# Side-chain replacements in a minibinder against Heterodera G7E05

The binder covered a largely nonpolar surface of strands, loops and a helical segment, with acidic residues along one edge. This surface belongs to the putative gland protein G7E05 of Heterodera, and the sequence used may represent one domain of it.

Target sequence: MYKFLFFPHFCILIKAISGLHCWNSNMILLSEMPEKGSVTVHQCPSGHQCVTANCWLGVGNYIVQKCVPDQPGARNYCKDFNNICQMGFFGMPIHCSSCKGDLCNEARN

Starting minibinder, 76 residues: NKIKAIKKAIKYFEKLYDAVKQALNDVLNSDDATTPRRRKQRKAMIEMHRGNLAALQNLIDLLKKQLEKEEEKEKQ

Modelled complex:
Amino acid sequence: MYKFLFFPHFCILIKAISGLHCWNSNMILLSEMPEKGSVTVHQCPSGHQCVTANCWLGVGNYIVQKCVPDQPGARNYCKDFNNICQMGFFGMPIHCSSCKGDLCNEARN
Amino acid sequence: NKIKAIKKAIKYFEKLYDAVKQALNDVLNSDDATTPRRRKQRKAMIEMHRGNLAALQNLIDLLKKQLEKEEEKEKQ
């Protein structure tokens, strides 16, 4: 699977960068209610990638999934998200990472 | 019940907001910054509290939007 994708990978990556799709969410999932949140699909602008972020609030998780600008933008977003989680919400940062595949930004625990 | 859980969470964060607002007001009403270093520290503390209030307000607003959605569902 991986090995035969070298040249199609470059073509696919070029097309994916110009038309990358990310999960999109901005929601609080309360511990008392194990319901899945509302998640949509957004097509990113050129020069963007996906992020998934999770902050534990004590009463639930704050979940963000979205398009963000490419590096250093994605690193800066995660730095800011984790800081707001800890210093703003008095929460515990659980996860924040970026990725460059279609719908690669699943919510993470 | 979803509506009760969301209302409980809103109340929790509103209490945190009020506590931070009280801490901010205490700093604003204090006049104990007598040196340049203490004035810089006081300014940093004010900025920190204002950032916390903005962050907590955003969470409360998001929970209120989620509450509105759940209340709309129950009308149907």
């Amino acid at each position: 699977m991986y090995k035969f994708l070298f040249f199609p990978h470059f073509c696919i990556l070029i097309k994916a960068i110009s038309g990358l799709h990310c999960w999109n969410s901005n929601m609080i999932l309360l511990s008392e209610m194990p319901e899945k949140g509302s998640v949509t699909v957004h097509q990113c602008p050129s020069g963007h990638q996906c992020v998934t972020a999770n902050c534990w609030l004590g009463v639930g998780n704050y979940i963000v999934q979205k398009c963000v600008p490419d590096q250093p933008g994605a690193r800066n977003y995660c730095k800011d998200f984790n800081n707001i989680c800890q210093m703003g919400f008095f929460g515990m940062p659980i996860h924040c990472s970026s990725c460059k595949g279609d719908l690669c930004n699943e919510a993470r625990n | 019940n979803k509506i009760k859980a969301i209302k409980k969470a809103i109340k929790y964060f509103e209490k945190l907001y009020d506590a931070v607002k009280q801490a901010l007001n205490d700093v604003l009403n204090s006049d104990d910054a007598t040196t340049p270093r203490r004035r810089k520290q006081r300014k940093a503390m004010i900025e920190m509290h204002r950032g916390n209030l903005a962050a907590l307000q955003n969470l409360i607003d998001l929970l209120k939007k989620q509450l509105e959605k759940e209340e709309e569902k129950e009308k149907q």

Helix 1 of the binder ran from the target's E32, M33 and E35 past V59 to F90, while helix 2 lay against the target's I28, Y62 and F89. All structures and effects were computed, by comparing predicted interfaces, and none was measured. Each trial was compared with the parent, the best design up to that point. All replacements were in the binder.

## Trial 1: K2F

K2, at the start of helix 1, touched the target's M33 and formed a salt bridge with E35. Predicted binding after K2F was much weaker. F2 lay against E32 and M33, the binder shifted, and its K8 also lost a salt bridge to the target's E32. The acidic edge probably suited a positive charge better than an aromatic ring.

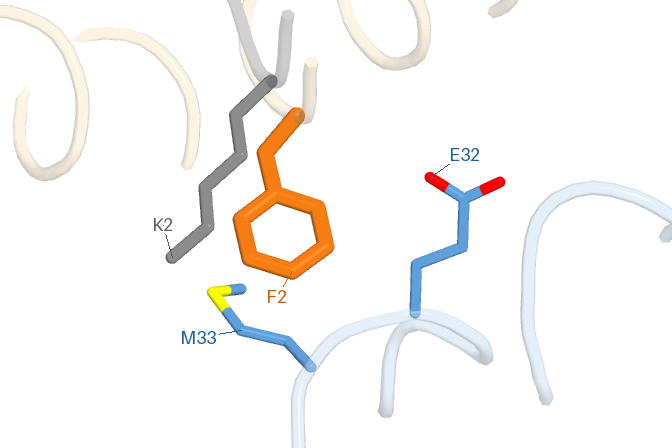
K2F near target E32 and M33, with the old binder laid onto the new pose (old side chain gray, new one orange, target residues blue). Here and below, any dashes link polar atoms that lie close in one sampled model; the text goes by what most predictions agree on, which may be fewer bonds.

## Trial 2: I6F and Y12A

In helix 1, I6 contacted the target's L30 and Y12 its V59. The double variant showed a large predicted loss of affinity. F6 still reached L30, but A12 had no lasting contact, and the binder's K8 lost its salt bridge. Uncovering V59 may have been costly, although neither replacement was tested alone.

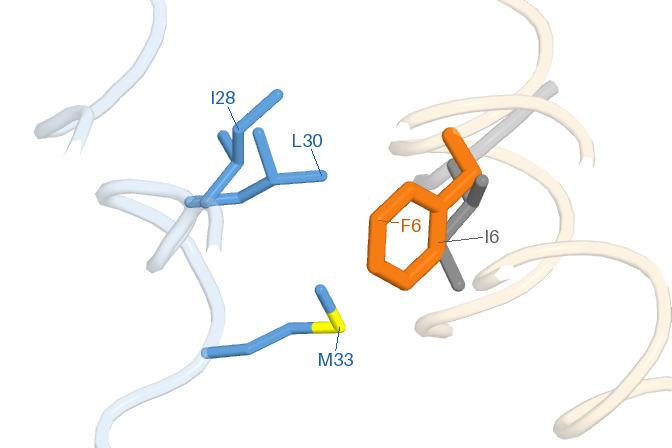
I6F with target I28, L30 and M33.

## Trial 3: L62N

L62, in helix 2, rested on the target's strand residues N26, M27, I28 and Y62. The L62N variant's modelled affinity probably sank far below the parent's. No reliable binding arrangement emerged. A short, polar amide was presumably a poor cover for this mostly hydrophobic patch.

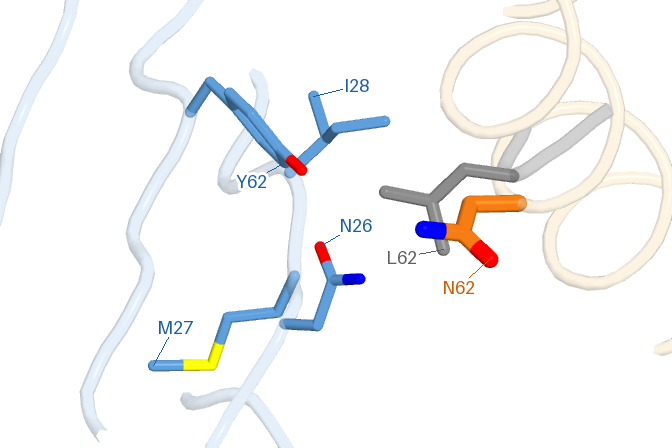
L62N with target N26, M27, I28 and Y62.

## Trial 4: A55D

A55, in helix 2, sat against the target's G88 and F89. Binding after A55D was predicted to be far weaker. D55 touched I84 and F89 without finding a polar partner. The likely cost was forcing a larger, charged group into a close nonpolar contact.

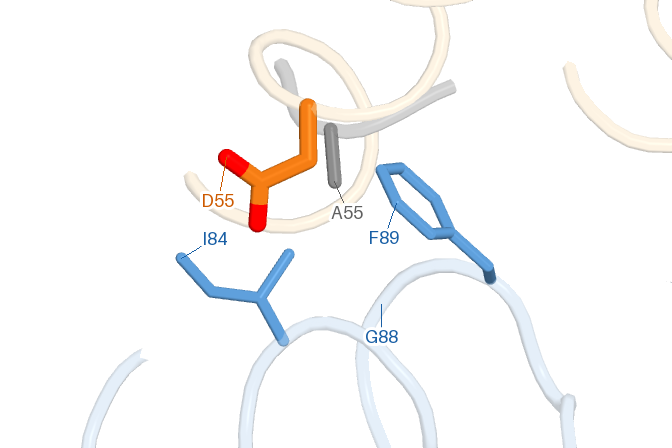
A55D with target I84, G88 and F89.

## Trial 5: F13A

F13, in helix 1, leaned on the target's loop residues L57 and V59. F13A gave a large drop in predicted affinity. The binder could not be placed with confidence. Trimming the ring to a methyl group may have left a gap, at the interface or between the helices, that nothing in this variant made up for.

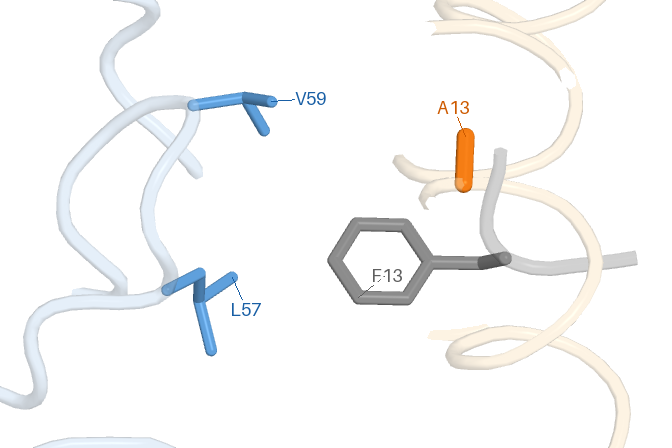
F13A with target L57 and V59.

## Trial 6: N52Q

N52, in helix 2, only grazed the target's M87, G88 and F90. The N52Q variant's computed affinity probably rose above the parent's. Q52 formed a hydrogen bond to the M87 backbone and rested against F90, suggesting that the extra methylene brought the amide within reach. This variant became the parent.

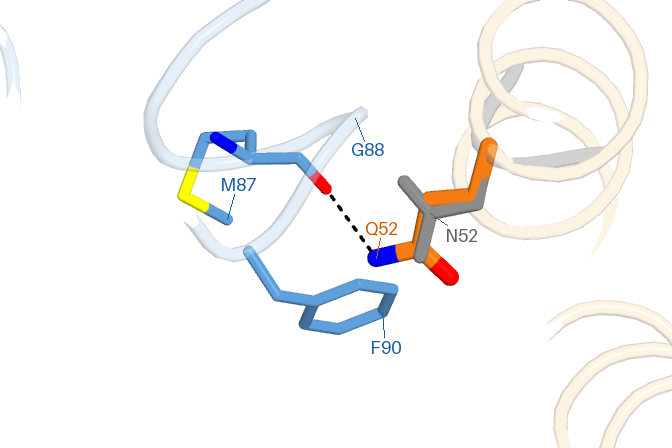
N52Q with target M87, G88 and F90.

## Trial 7: L59F and Q66Y

In helix 2, L59 nestled among the target's I28, L57, Y62 and F89, and Q66 was hydrogen-bonded to the I28 backbone. Predicted binding after these replacements was much weaker. The complex had no dependable model. A ring at 59 may have crowded the site, or the loss of the glutamine's bond may have mattered.

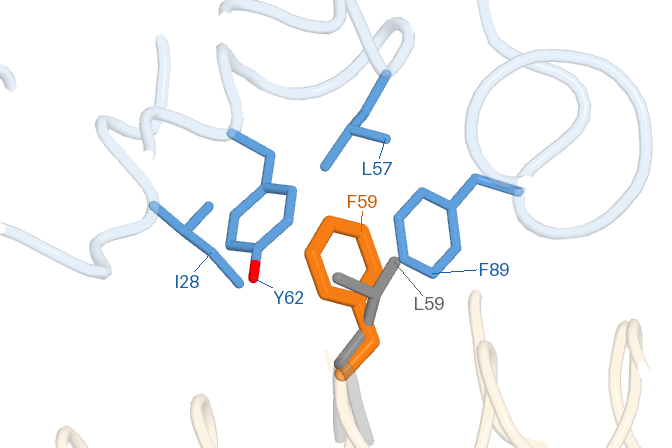
L59F with target I28, L57, Y62 and F89.

## Trial 8: L59Y and Q66L

The same hydrophobic contact and backbone hydrogen bond were altered, this time with tyrosine at 59 and leucine at 66. The pair brought a large predicted loss of affinity. Again the binder's placement was uncertain. Tyrosine added bulk and a hydroxyl, while leucine had no side-chain group for hydrogen bonding, so either could have been responsible.

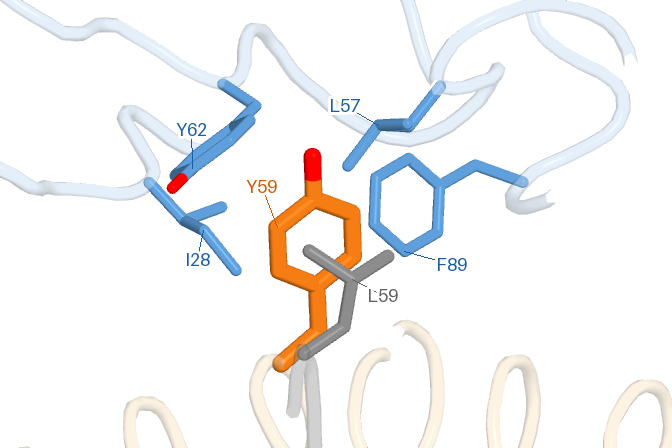
L59Y with target I28, L57, Y62 and F89.

## Trial 9: K2W and K8V

In helix 1, K2 and K8 formed salt bridges with the target's E35 and E32, respectively, and K2 also touched M33. The variant's expected affinity fell far below the parent's. W2 lay along E32, M33 and K36, and V8 made no persistent contact. As in trial 1, added nonpolar surface apparently failed to make up for lost charge pairing.

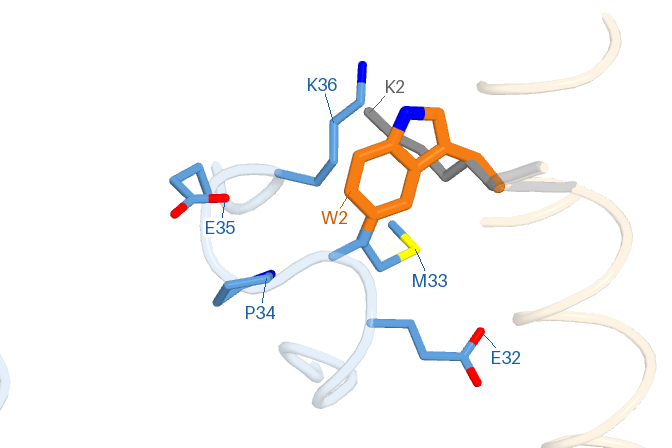
K2W with target residues E32 through K36.

## Trial 10: V20I and L59Q

V20, in helix 1, touched the target's F90, while L59 occupied the hydrophobic site between I28 and F89. Modelled binding after these replacements was far weaker. The binder adopted another orientation, with I20 on F89 and Q59 on I28 and L30. A polar amide plausibly disfavored the original site, though V20I may have contributed.

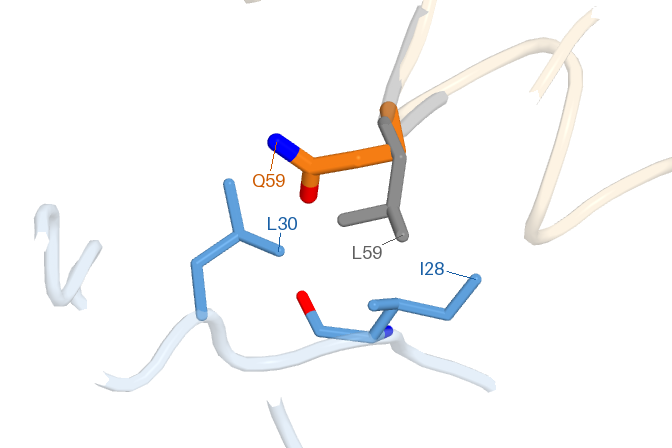
L59Q near target I28 and L30, with the old binder laid onto the new pose.

## Trial 11: A5V

A5, in helix 1, lay at the fringe of the target's L30, E32 and M33. A5V left predicted affinity about level, and the parent was retained. V5 made firmer contact with these residues, and the binder's I6 and L63 reached M33 and L30, respectively. The added contacts did not explain the unchanged outcome.

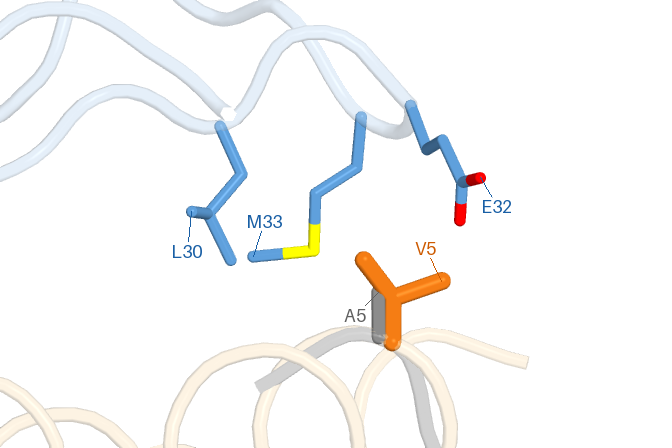
A5V with target L30, E32 and M33.

## Trial 12: F13I and L16K

In helix 1, F13 contacted the target's L57 and V59, and L16 its F90. The double variant's predicted affinity probably exceeded the parent's. I13 had no consistent target contact, but K16 formed hydrogen bonds to the backbones of L57 and F89. The binder's A9, Y12 and L56 also gained contacts with V59, G58 and F89, respectively.

Lysine can reach past nonpolar side chains to backbone carbonyls, and isoleucine may have made room while keeping bulk that alanine lacked in trial 5. Neither replacement could be credited alone. Both were carried forward in the new parent.

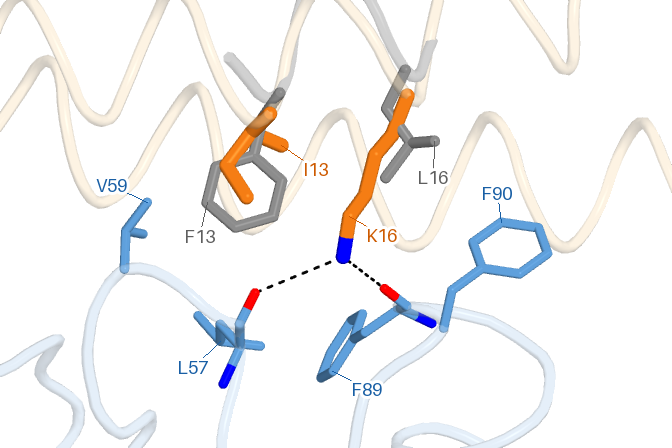
L16K and F13I with target L57, V59, F89 and F90.

## Trial 13: L62Q

L62, in helix 2, still covered the target's N26, M27, I28 and Y62. Predicted binding after L62Q was weaker. Q62 formed a hydrogen bond with N26 and stayed on I28, but no longer reached M27 or Y62. The new bond apparently did not repay the lost hydrophobic cover.

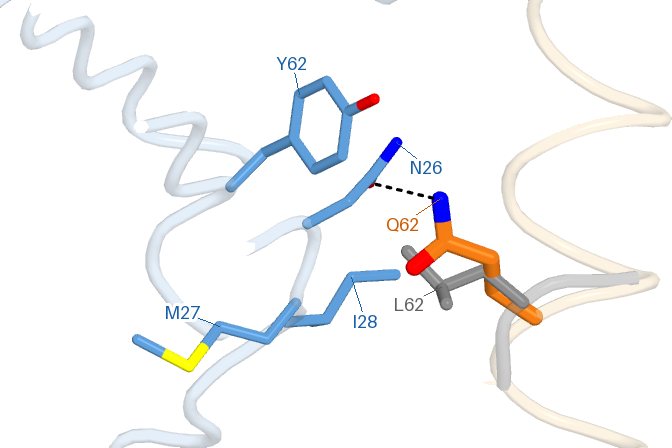
L62Q with target N26, M27, I28 and Y62.

## Trial 14: K16E and V20Y

In helix 1, K16 bonded to the target's backbone at L57 and F89, and V20 touched F90. The variant showed a large computed loss of affinity. No trustworthy complex was obtained. Glutamate cannot ordinarily donate hydrogen bonds to carbonyls, and tyrosine may have been too large beside F90, but their effects were not separated.

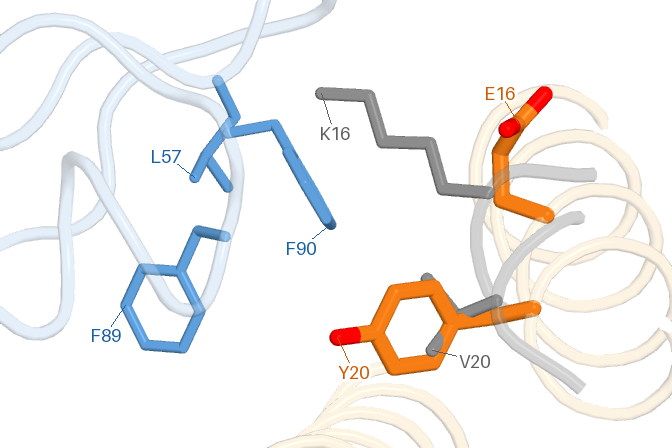
K16E and V20Y near target L57, F89 and F90, with the variant laid onto the earlier design's pose.

## Trial 15: K8M and L62K

K8, in helix 1, paired with the target's E32, and L62, in helix 2, covered the strand patch around I28. The variant's predicted affinity sank far below the parent's. M8 only brushed E32. K62 bonded to N26 and touched I28 and Y62, but the binder's Q66 lost its backbone hydrogen bond. Removing a salt bridge and placing charge on a hydrophobic patch may both have hurt.

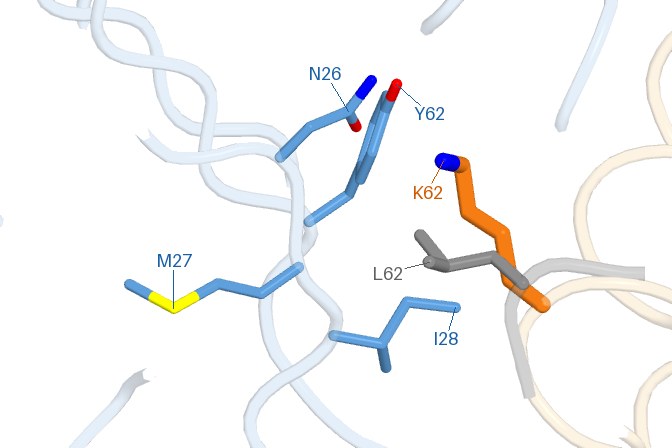
L62K with target N26, M27, I28 and Y62.

## Trial 16: L56F and L59V

In helix 2, L56 touched the target's F89, and L59 its I28, L57, Y62 and F89. Binding after these replacements was expected to be much weaker. F56 additionally reached F90, but V59 of the binder fell short of Y62, and K16 lost its backbone bonds. The larger residue may have displaced K16, or the smaller one underfilled its site.

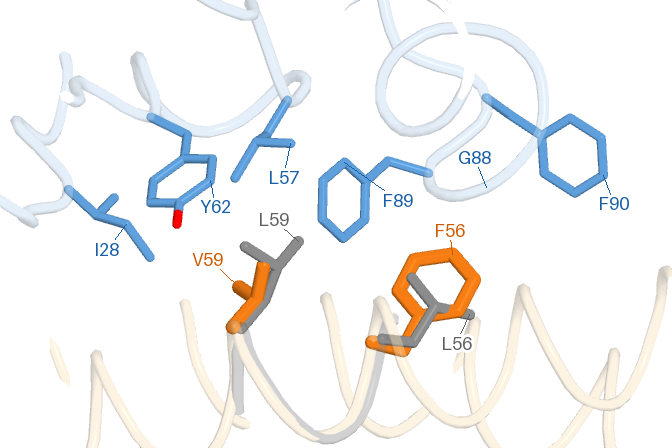
L59V and L56F with target I28, L57, Y62, F89 and F90.

## Trial 17: A5H

A5, in helix 1, touched the target's E32 in this parent. A5H gave roughly equal predicted affinity and was not carried forward. H5 formed a hydrogen bond with E32 and contacted M33, while the binder's K16 lost its bond to L57. These changes may have cancelled, or, as A5V also suggested, this peripheral position mattered little.

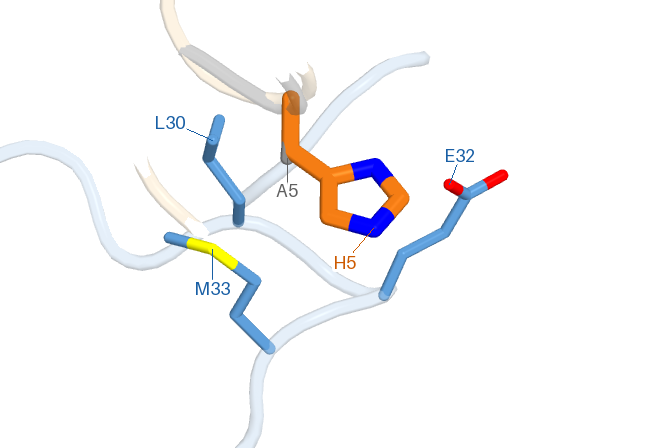
A5H with target L30, E32 and M33.

## Trial 18: L59Y and L63F

L59 filled its hydrophobic site, and L63, one turn further along helix 2, touched the target's I28. The variant's modelled affinity dropped far below the parent's. Its position on the target could not be established. Crowding was a plausible cause, as with the earlier aromatic residues at 59, though each came with a second replacement.

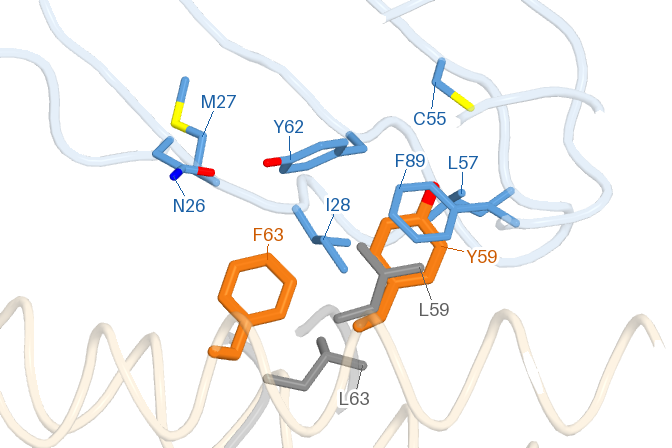
L59Y and L63F with target I28, L57, Y62 and F89.

## Trial 19: L59A

L59, which bridged the target's I28, L57, Y62 and F89, was replaced on its own. Predicted binding after L59A was far weaker. A59 retained only F89, and the binder's K16 lost its bond to L57. A methyl group probably left the site largely empty, pointing to a role for leucine itself.

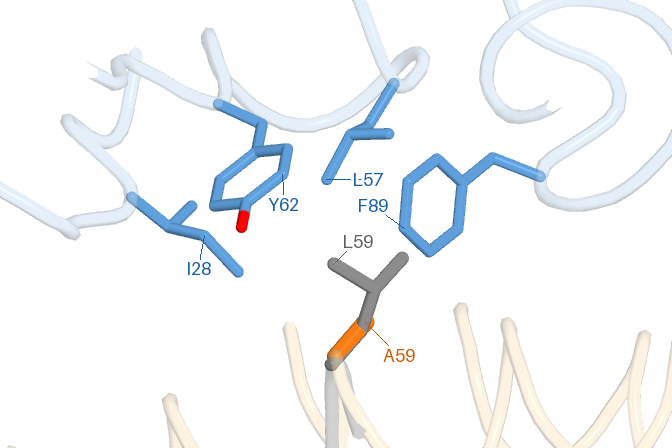
L59A with target I28, L57, Y62 and F89.

## Final design and preferences of the target

The best design was that of trial 12, carrying F13I, L16K and N52Q. Its interface was modelled with confidence, and its predicted binding was far stronger than that of the starting design.

Final sequence: NKIKAIKKAIKYIEKKYDAVKQALNDVLNSDDATTPRRRKQRKAMIEMHRGQLAALQNLIDLLKKQLEKEEEKEKQ

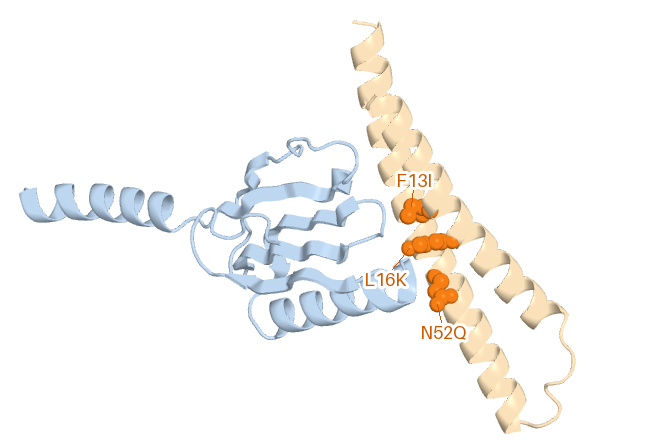
The final complex, with the target pale blue, the binder pale orange and side chains that differ from the start as orange spheres.

The predictions favored a hydrophobic center on helix 2, with binder L59 among the target's I28, L57, Y62 and F89, binder L62 on the adjoining strand patch, and a small, uncharged A55 against the target's G88 and F89. Around this center they favored long side chains that donate hydrogen bonds to the target's backbone: Q52 to M87 and, in combination with I13, K16 to L57 and F89. Binder Q66 made a similar bond to I28, but was never varied alone. At the acidic edge, they favored keeping K2 and probably K8 opposite the target's E35 and E32, while position 5 tolerated alanine, valine or histidine.

The predictions argued against polar or charged residues at binder positions 55 and 62, alanine at 13 or 59, and aromatic rings in place of K2. Aromatic, polar and smaller branched residues at 59 were also disfavored, although only in paired replacements.